The target is a response regulator from Rhizorhabdus.

Target sequence: MDSQSRDSVVLRMKILFIDDDRMLLGVVGEMLSGIGHQVEMISDPYEAILYSQNKLFDIDLIIADIHMPKMSGITVVRKIREMHPDVAAIFLTGNVDIAVPGTVLRKPCTLAGLEKAIAEVAGGRRQGMVFQA

Starting nanobody, numbered sequentially along the chain: QVQLQESGGGLVQAGGSLRLSCAASGQTFSIIKMGWFRQAPGKEREFVALIYSRDGRTYYADSVQGRFTISRDNAETTVYLQMNSLKPEDTAVYYCAAKVRRPNGVRPGITYWGQGTQVTVSS

The two are predicted to dock like this:
């Protein structure tokens, strides 16, 4: 049981996690919650956009699957950024042949991969590592 | 740190108007955005209006679009909510909020909330 937390700590984030694969939402959502993040899991991209319009102060990070039937994760994030222009994003993909505007994490997701990607979008490794009071 | 103080709440008849103010003090240079939220009894807190500090861009909930206007003073430390054509459904405690950038740009920013001010719209 490797524990952890040593000299590099990422602040708790309020994450909107969007993926049409419900099993993946559950597994990855539990990983994210397990390391201390607050996670809203939504499988429908239109519902995610509506959710974001009512949570203008409460979304720090979007994690979105790129390839979803109703709307690509790239399009979802672009639409959310119309009202959240400063929000960070991580894109999930099983395939990297597509140019992606931002940080990309390949499936299958590992806890270490998620932690690394989140630290990257949070402002790098050690820029004043301060827990929110 | 930032402190927020709301004022301007009260009792008004339907069809009337009120103007809420939210004065920010402390380290206000780091404010990214300020906004208004409201919470009616038995309901969740809901977004009302938002103004971004950088470009003054504004956003409104559908339920208040065209009736409410968010604005700020020239010093950008006080935000106003002009509420026109008020309805009994607008009755709620109104909260001011500010999202504040951390030093060195580390995410996430910090959200500060005011104490709330009651708005009651009678029929």
């Amino acid at each position: 049981m490797d524990s952890q937390s040593r000299d590099s700590v990422v602040l708790r984030m309020k994450i909107l996690f969007i993926d049409d694969d419900r099993m993946l939402l559950g597994v990855v959502g539990e990983m994210l919650s397990g390391i201390g993040h607050q996670v809203e899991m939504i499988s429908d991209p239109y519902e995610a956009i509506l959710y974001s319009q009512n949570k203008l102060f409460d979304i720090d990070l979007i994690i979105a699957d790129i390839h979803m039937p109703k709307m690509s994760g790239i399009t979802v994030v672009r639409k959310i950024r119309e009202m959240h222009p400063d929000v960070a994003a991580i894109f999930l993909t099983g395939n990297v042949d597509i140019a992606v505007p931002g940080t990309v994490l390949r499936k299958p997701c590992t806890l270490a991969g998620l932690e690394k990607a989140i630290a990257e979008v949070a402002g790098g490794r050690r820029q004043g590592m301060v827990f929110q009071a | 740190q930032v402190q927020l103080q709301e004022s301007g709440g009260g009792l008004v008849q339907a069809g009337g108007s009120l103007r809420l103010s939210c004065a920010a003090s402390g380290q206000t240079f780091s404010i990214i955005k300020m906004g208004w939220f409201r919470q009616a009894p038995g309901k969740e807190r809901e977004f009302v209006a938002l103004i971004y500090s950088r470009d003054g861009r504004t956003y409104y909930a559908d339920s208040v679009q065209g009736r409410f206007t968010i604005s700020r003073d020239n010093a950008e430390t006080t935000v106003y909510l002009q509420m026109n054509s008020l309805k009994p459904e607008d009755t709620a405690v109104y909260y001011c909020a500010a999202k504040v950038r951390r030093p060195n740009g580390v995410r996430p920013g910090i959200t500060y909330w005011g104490q709330g001010t009651q708005v009651t719209v009678s029929s």

All structures and binding effects described here come from computational prediction, not laboratory measurement.

Does P108→S, in the binder's CDR3, strengthen or weaken the predicted complex?

Result: It weakens it greatly. Proline nestles against the target's L11, M13 and D60, whereas the serine variant cannot be placed with confidence. The ring probably supplies both nonpolar contact and loop rigidity. The starting design remains the reference, our best so far.

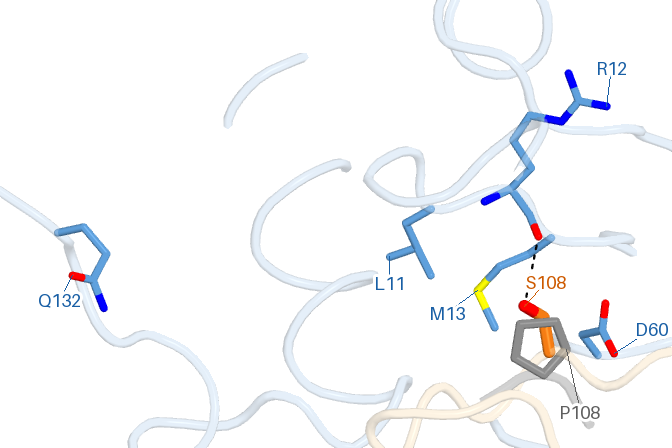
P108→S near the target's L11, M13 and D60, with the old side chain gray, the new one orange and target residues blue. The close-ups each come from a single predicted structure, whose polar contacts are dashed; the discussion ignores those that don't recur across predictions.

With G109→Y, also in CDR3, is predicted binding tightened or loosened?

Result: Tightened. Glycine has no consistent partner, while tyrosine rests against the target's D86, as the binder's I32 now does too. Covering more of this target loop may explain the gain. This variant becomes the reference.

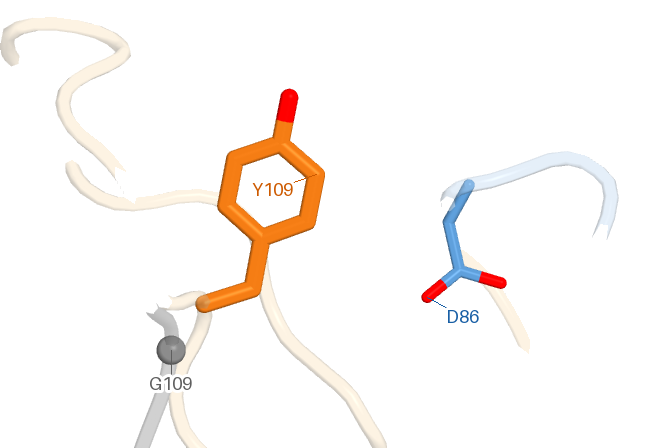
G109→Y beside the target's D86.

How would Y52→K in CDR2, with A98→N and R107→G in CDR3, change modelled engagement?

Result: It weakens engagement sharply. The binder adopts a different pose. K52 forms a salt bridge to the target's D86 but gives up tyrosine's hold on M83 and P85. Glycine loses R107's contacts with the target's A88 and A122 and its hydrogen bond to the D86 backbone. Either loss could matter, and the substitutions are dropped.

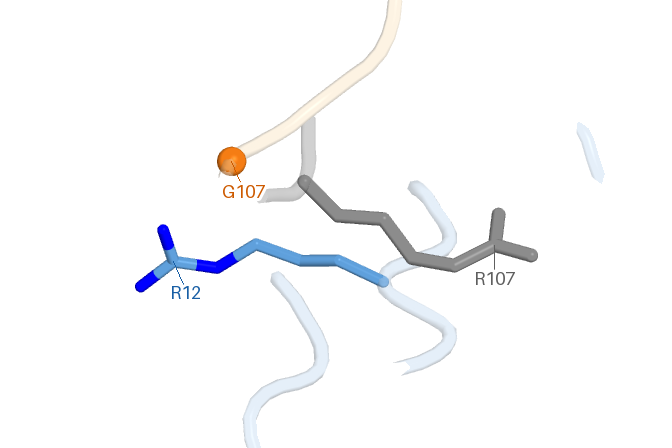
R107→G near the target's R12, with the old binder overlaid on the new pose.

Does Y109→F strengthen or weaken the computed complex?

Result: It does neither to any clear degree. Phenylalanine only grazes the target's D60 and D86, and the binder's K99 loses a salt bridge to D86. Neither that bridge nor tyrosine's hydroxyl seems essential here. The reference keeps Y109.

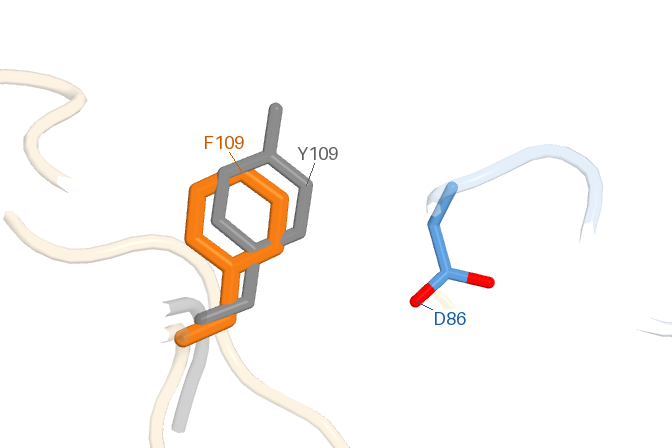
Y109→F beside the target's D86.

With Y52→R, plus N104→Y and V106→T in CDR3, is binding expected to tighten or loosen?

Result: It loosens considerably. R52 keeps contact with the target's P85 but loses M83. T106 gains a backbone hydrogen bond to the target's R12, while Y104 merely brushes R125. The pose shifts, and no single substitution can be blamed. None is kept.

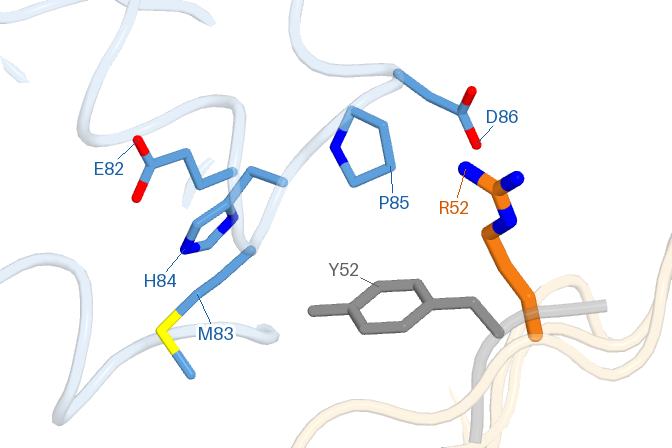
Y52→R beside the target's loop region around M83, P85 and D86.

How would Y109→R change predicted engagement?

Result: It weakens engagement. Arginine might seem a natural partner for the target's D86, but it only skims D60, and the binder's I32 and K99 lose their D86 contacts. A positive charge apparently needs the right geometry to help. The reference stands.

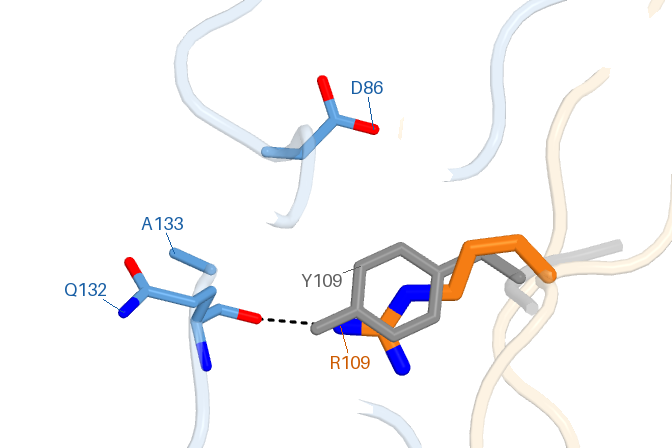
Y109→R with the target's D86, Q132 and A133.

Does V106→G strengthen or weaken the modelled complex?

Result: It weakens it. Both residues make only glancing contact around the target's A122 and G123, so direct contacts explain little. Glycine may make CDR3 too flexible, which would fit the binder's P108 slipping off the target's L11. Valine stays.

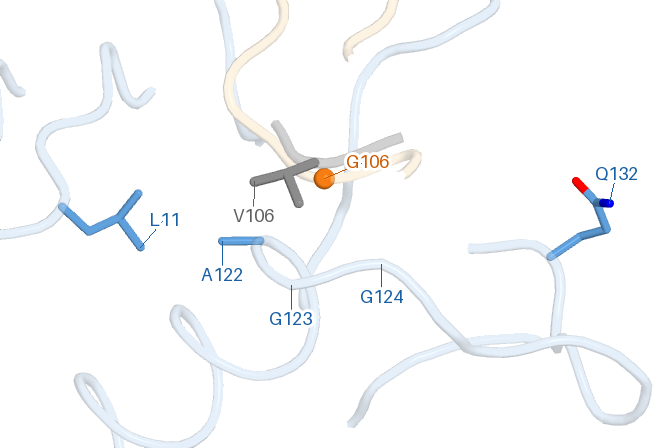
V106→G near the target's L11, A122 and G123.

With G35→L, in CDR1, is predicted binding tightened or loosened?

Result: Loosened, by a wide margin. Leucine makes no more contact with the target's F57 than glycine does. The pose shifts, pulling the binder's K33 off the target's L56 and F57, and its F47 off L56. There is probably too little room here, and glycine is retained.

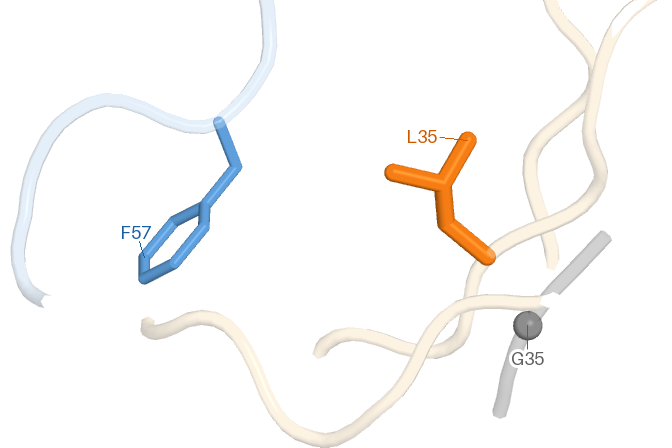
G35→L beside the target's F57.

How would K33→R in CDR1, R57→Y in CDR2 and P108→S together change computed engagement?

Result: Engagement is much weaker, and the model finds no reliable placement. In the reference, K33 reaches the target's L56, F57 and D86, and R57 hydrogen-bonds to the E82 backbone. P108→S was similarly damaging alone, so this step says little about the other two. All are discarded.

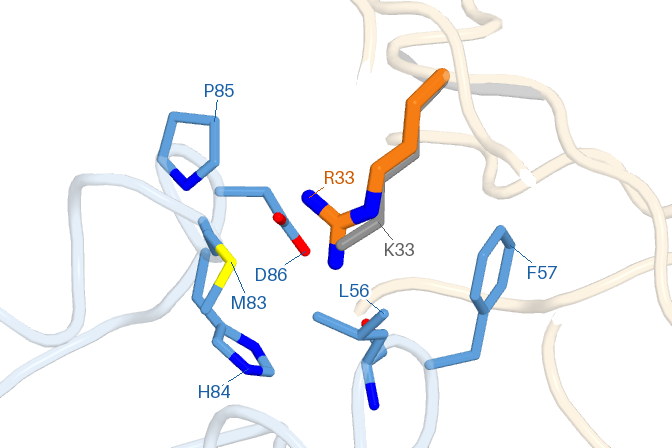
K33→R near the target's L56, F57 and D86, with the variant overlaid on the earlier pose.

Do Y52→F, A98→E and Y109→N together strengthen or weaken the predicted complex?

Result: They strengthen it. F52 loses tyrosine's backbone hydrogen bond but still lies against the target's M83 and P85. N109 hydrogen-bonds to the target's D86, a good pairing of amide and carboxylate, while E98 hardly meets the target. The binder's K33 and K99 gain bonds to the backbone of the target's M83 and I59, respectively. Credit cannot be divided, and all three substitutions enter the reference.

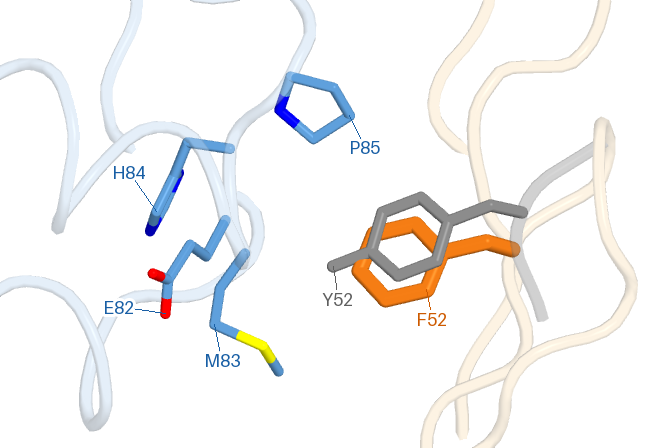
Y52→F beside the target's M83 and P85.

With K99→R, in CDR3, is modelled binding tightened or loosened?

Result: Tightened. Lysine forms a salt bridge with the target's D86. Arginine keeps it, along with the F57 contact and the I59 backbone bond, and adds bridges to D58 and D60. Its broad guanidinium group seems well suited to this cluster of acids. R99 is carried forward.

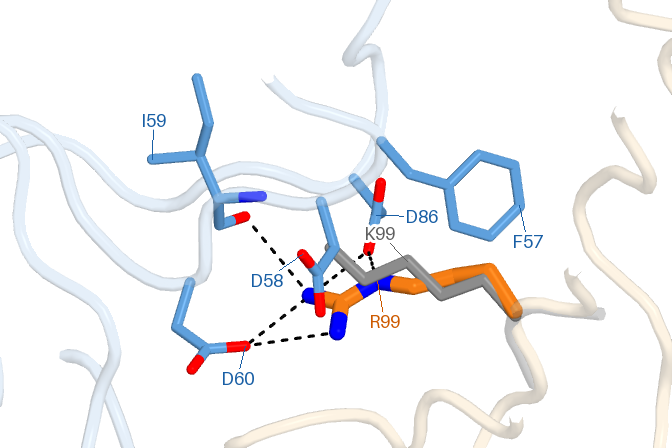
K99→R among the target's D58, D60 and D86.

How would P108→L change predicted engagement?

Result: It weakens engagement greatly. Leucine reaches the target's M13 and A122 but leaves L11 and D60. The pose shifts, and the binder's R99 and R107 lose their bonds to D86. With serine also faring poorly, proline's shape probably matters more than hydrophobicity alone. Proline stays.

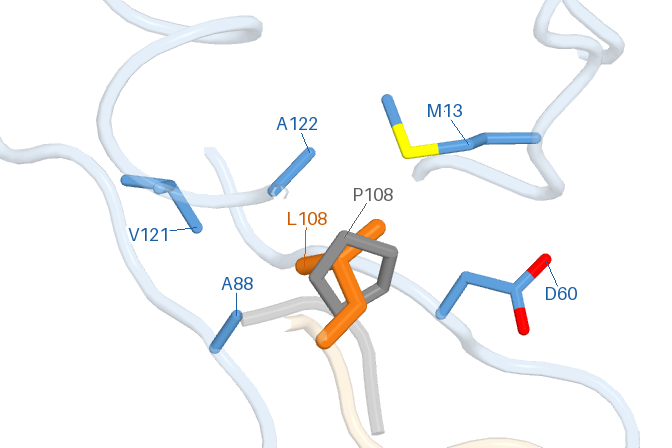
P108→L near the target's M13, D60 and A122, with the old binder overlaid on the new pose.

Does G35→Q strengthen or weaken the computed complex?

Result: It weakens it. Glutamine gains a hydrogen bond to the backbone of the target's K55, but the pose shifts and the binder's K33 lets go of the target's F57 and M83. As with leucine, added bulk seems to be the problem. The reference is unchanged.

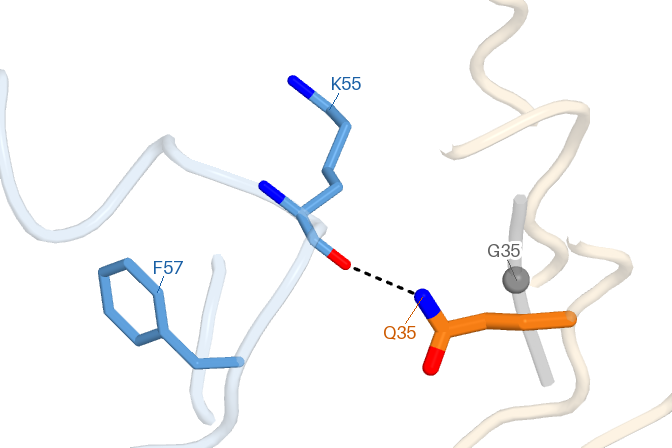
G35→Q near the target's K55 and F57.

With R99→F, is binding expected to tighten or loosen?

Result: It loosens a great deal. Phenylalanine still touches the target's F57 and D58 but cannot replace the salt bridges or the I59 backbone bond. The pose shifts, and the binder's A97 and T111 lose F57. This acidic patch appears to need a positive partner, and R99 remains.

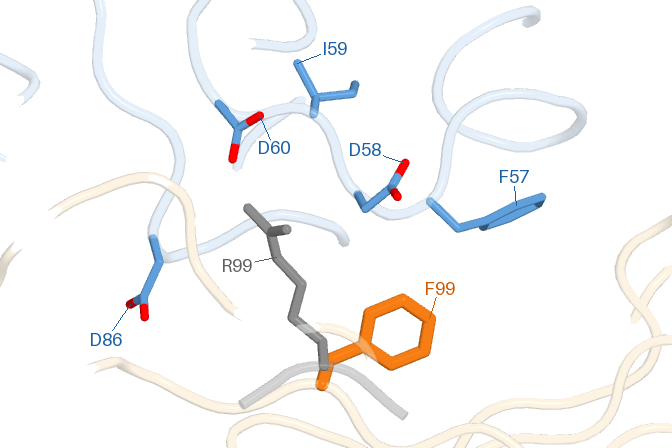
R99→F with the target's F57, D58, D60 and D86.

How would N109→G change modelled engagement?

Result: It weakens engagement sharply. Glycine still hydrogen-bonds to the target's D86 through its backbone, so the contacts hardly explain so large a drop. Extra loop flexibility is a possible cause, consistent with the earlier gain from replacing this glycine. N109 is kept.

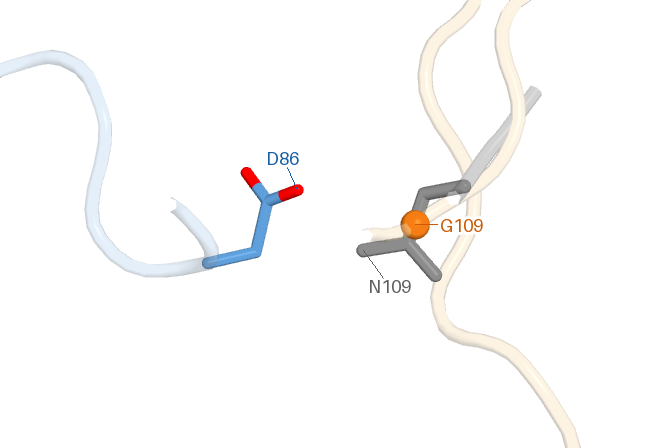
N109→G beside the target's D86.

Does A97→L, at the base of CDR3, strengthen or weaken the predicted complex?

Result: It does neither appreciably. Both side chains sit against the target's F57, and the binder's P108 loses contact with the target's L11 and M13. Leucine seems tolerated without adding anything, so alanine stays.

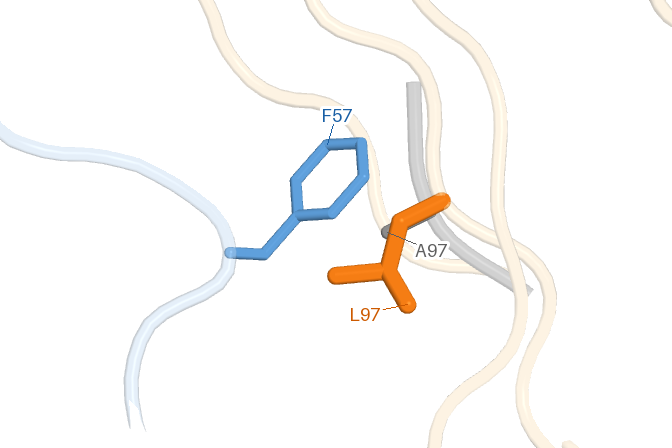
A97→L beside the target's F57.

With L50→I in CDR2, A97→Y and E98→W, is computed binding tightened or loosened?

Result: Loosened substantially. Y97 hydrogen-bonds to the target's D58 and the F57 backbone, I50 only brushes F57, and W98 finds no lasting partner. Meanwhile the binder's K33 and R99 both lose F57. Crowding is plausible, though no substitution is tested alone. The reference holds.

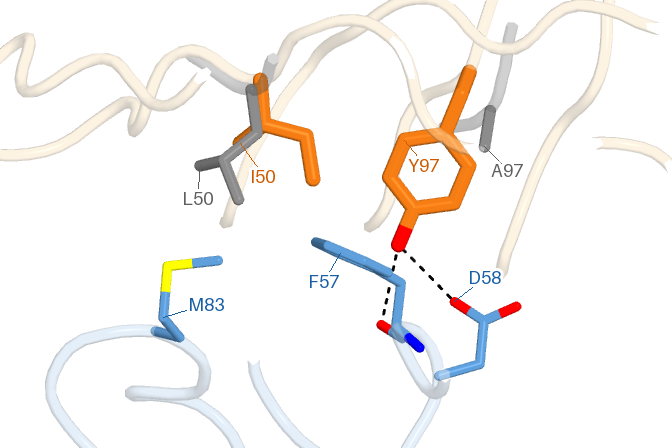
A97→Y and L50→I with the target's F57, D58 and M83.

The best design overall carries Y52→F, A98→E, K99→R and G109→N. It is predicted to bind far better than the start, with a confidently modelled interface.

Final sequence: QVQLQESGGGLVQAGGSLRLSCAASGQTFSIIKMGWFRQAPGKEREFVALIFSRDGRTYYADSVQGRFTISRDNAETTVYLQMNSLKPEDTAVYYCAERVRRPNGVRPNITYWGQGTQVTVSS

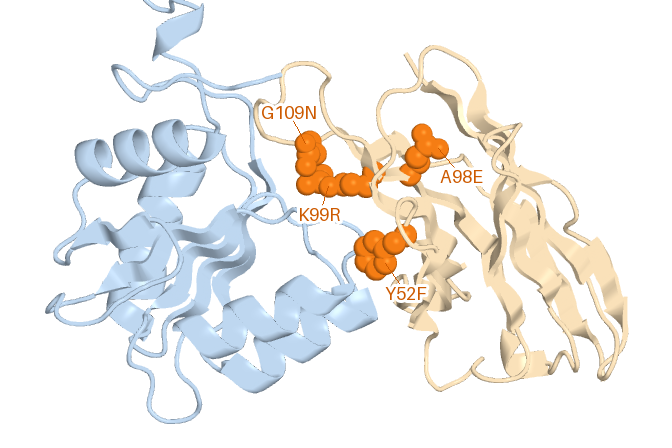
The final complex, with the target pale blue, the binder pale orange and side chains that differ from the start shown as orange spheres.

What does this target want from a binder? The predictions favor a snug enclosure for its F57, built from the binder's K33, F37, A97, R99, T111 and W113, with glycine at 35 apparently leaving room. For the target's acidic D58, D60 and D86, they favor arginine at binder position 99 and a neutral hydrogen-bonding neighbor such as N109, although that asparagine was only introduced alongside other substitutions.

The target's M83 and P85 appear to suit an aromatic ring at binder position 52, with F47 and Y59 also covering M83. In CDR3, the models favor proline at 108 against the target's L11 and M13, and valine over glycine at 106. The binder's R107 links the target's D86 backbone to A88 and A122, though its contribution is never isolated.

The predictions argue against bulk at binder position 35, replacing P108, an aromatic at 99, and glycine or arginine at 109. Positive residues at 52 are suspect too, but were tried only in combinations. Across these steps, a new hydrogen bond or salt bridge tends not to pay when it comes with a shift in pose.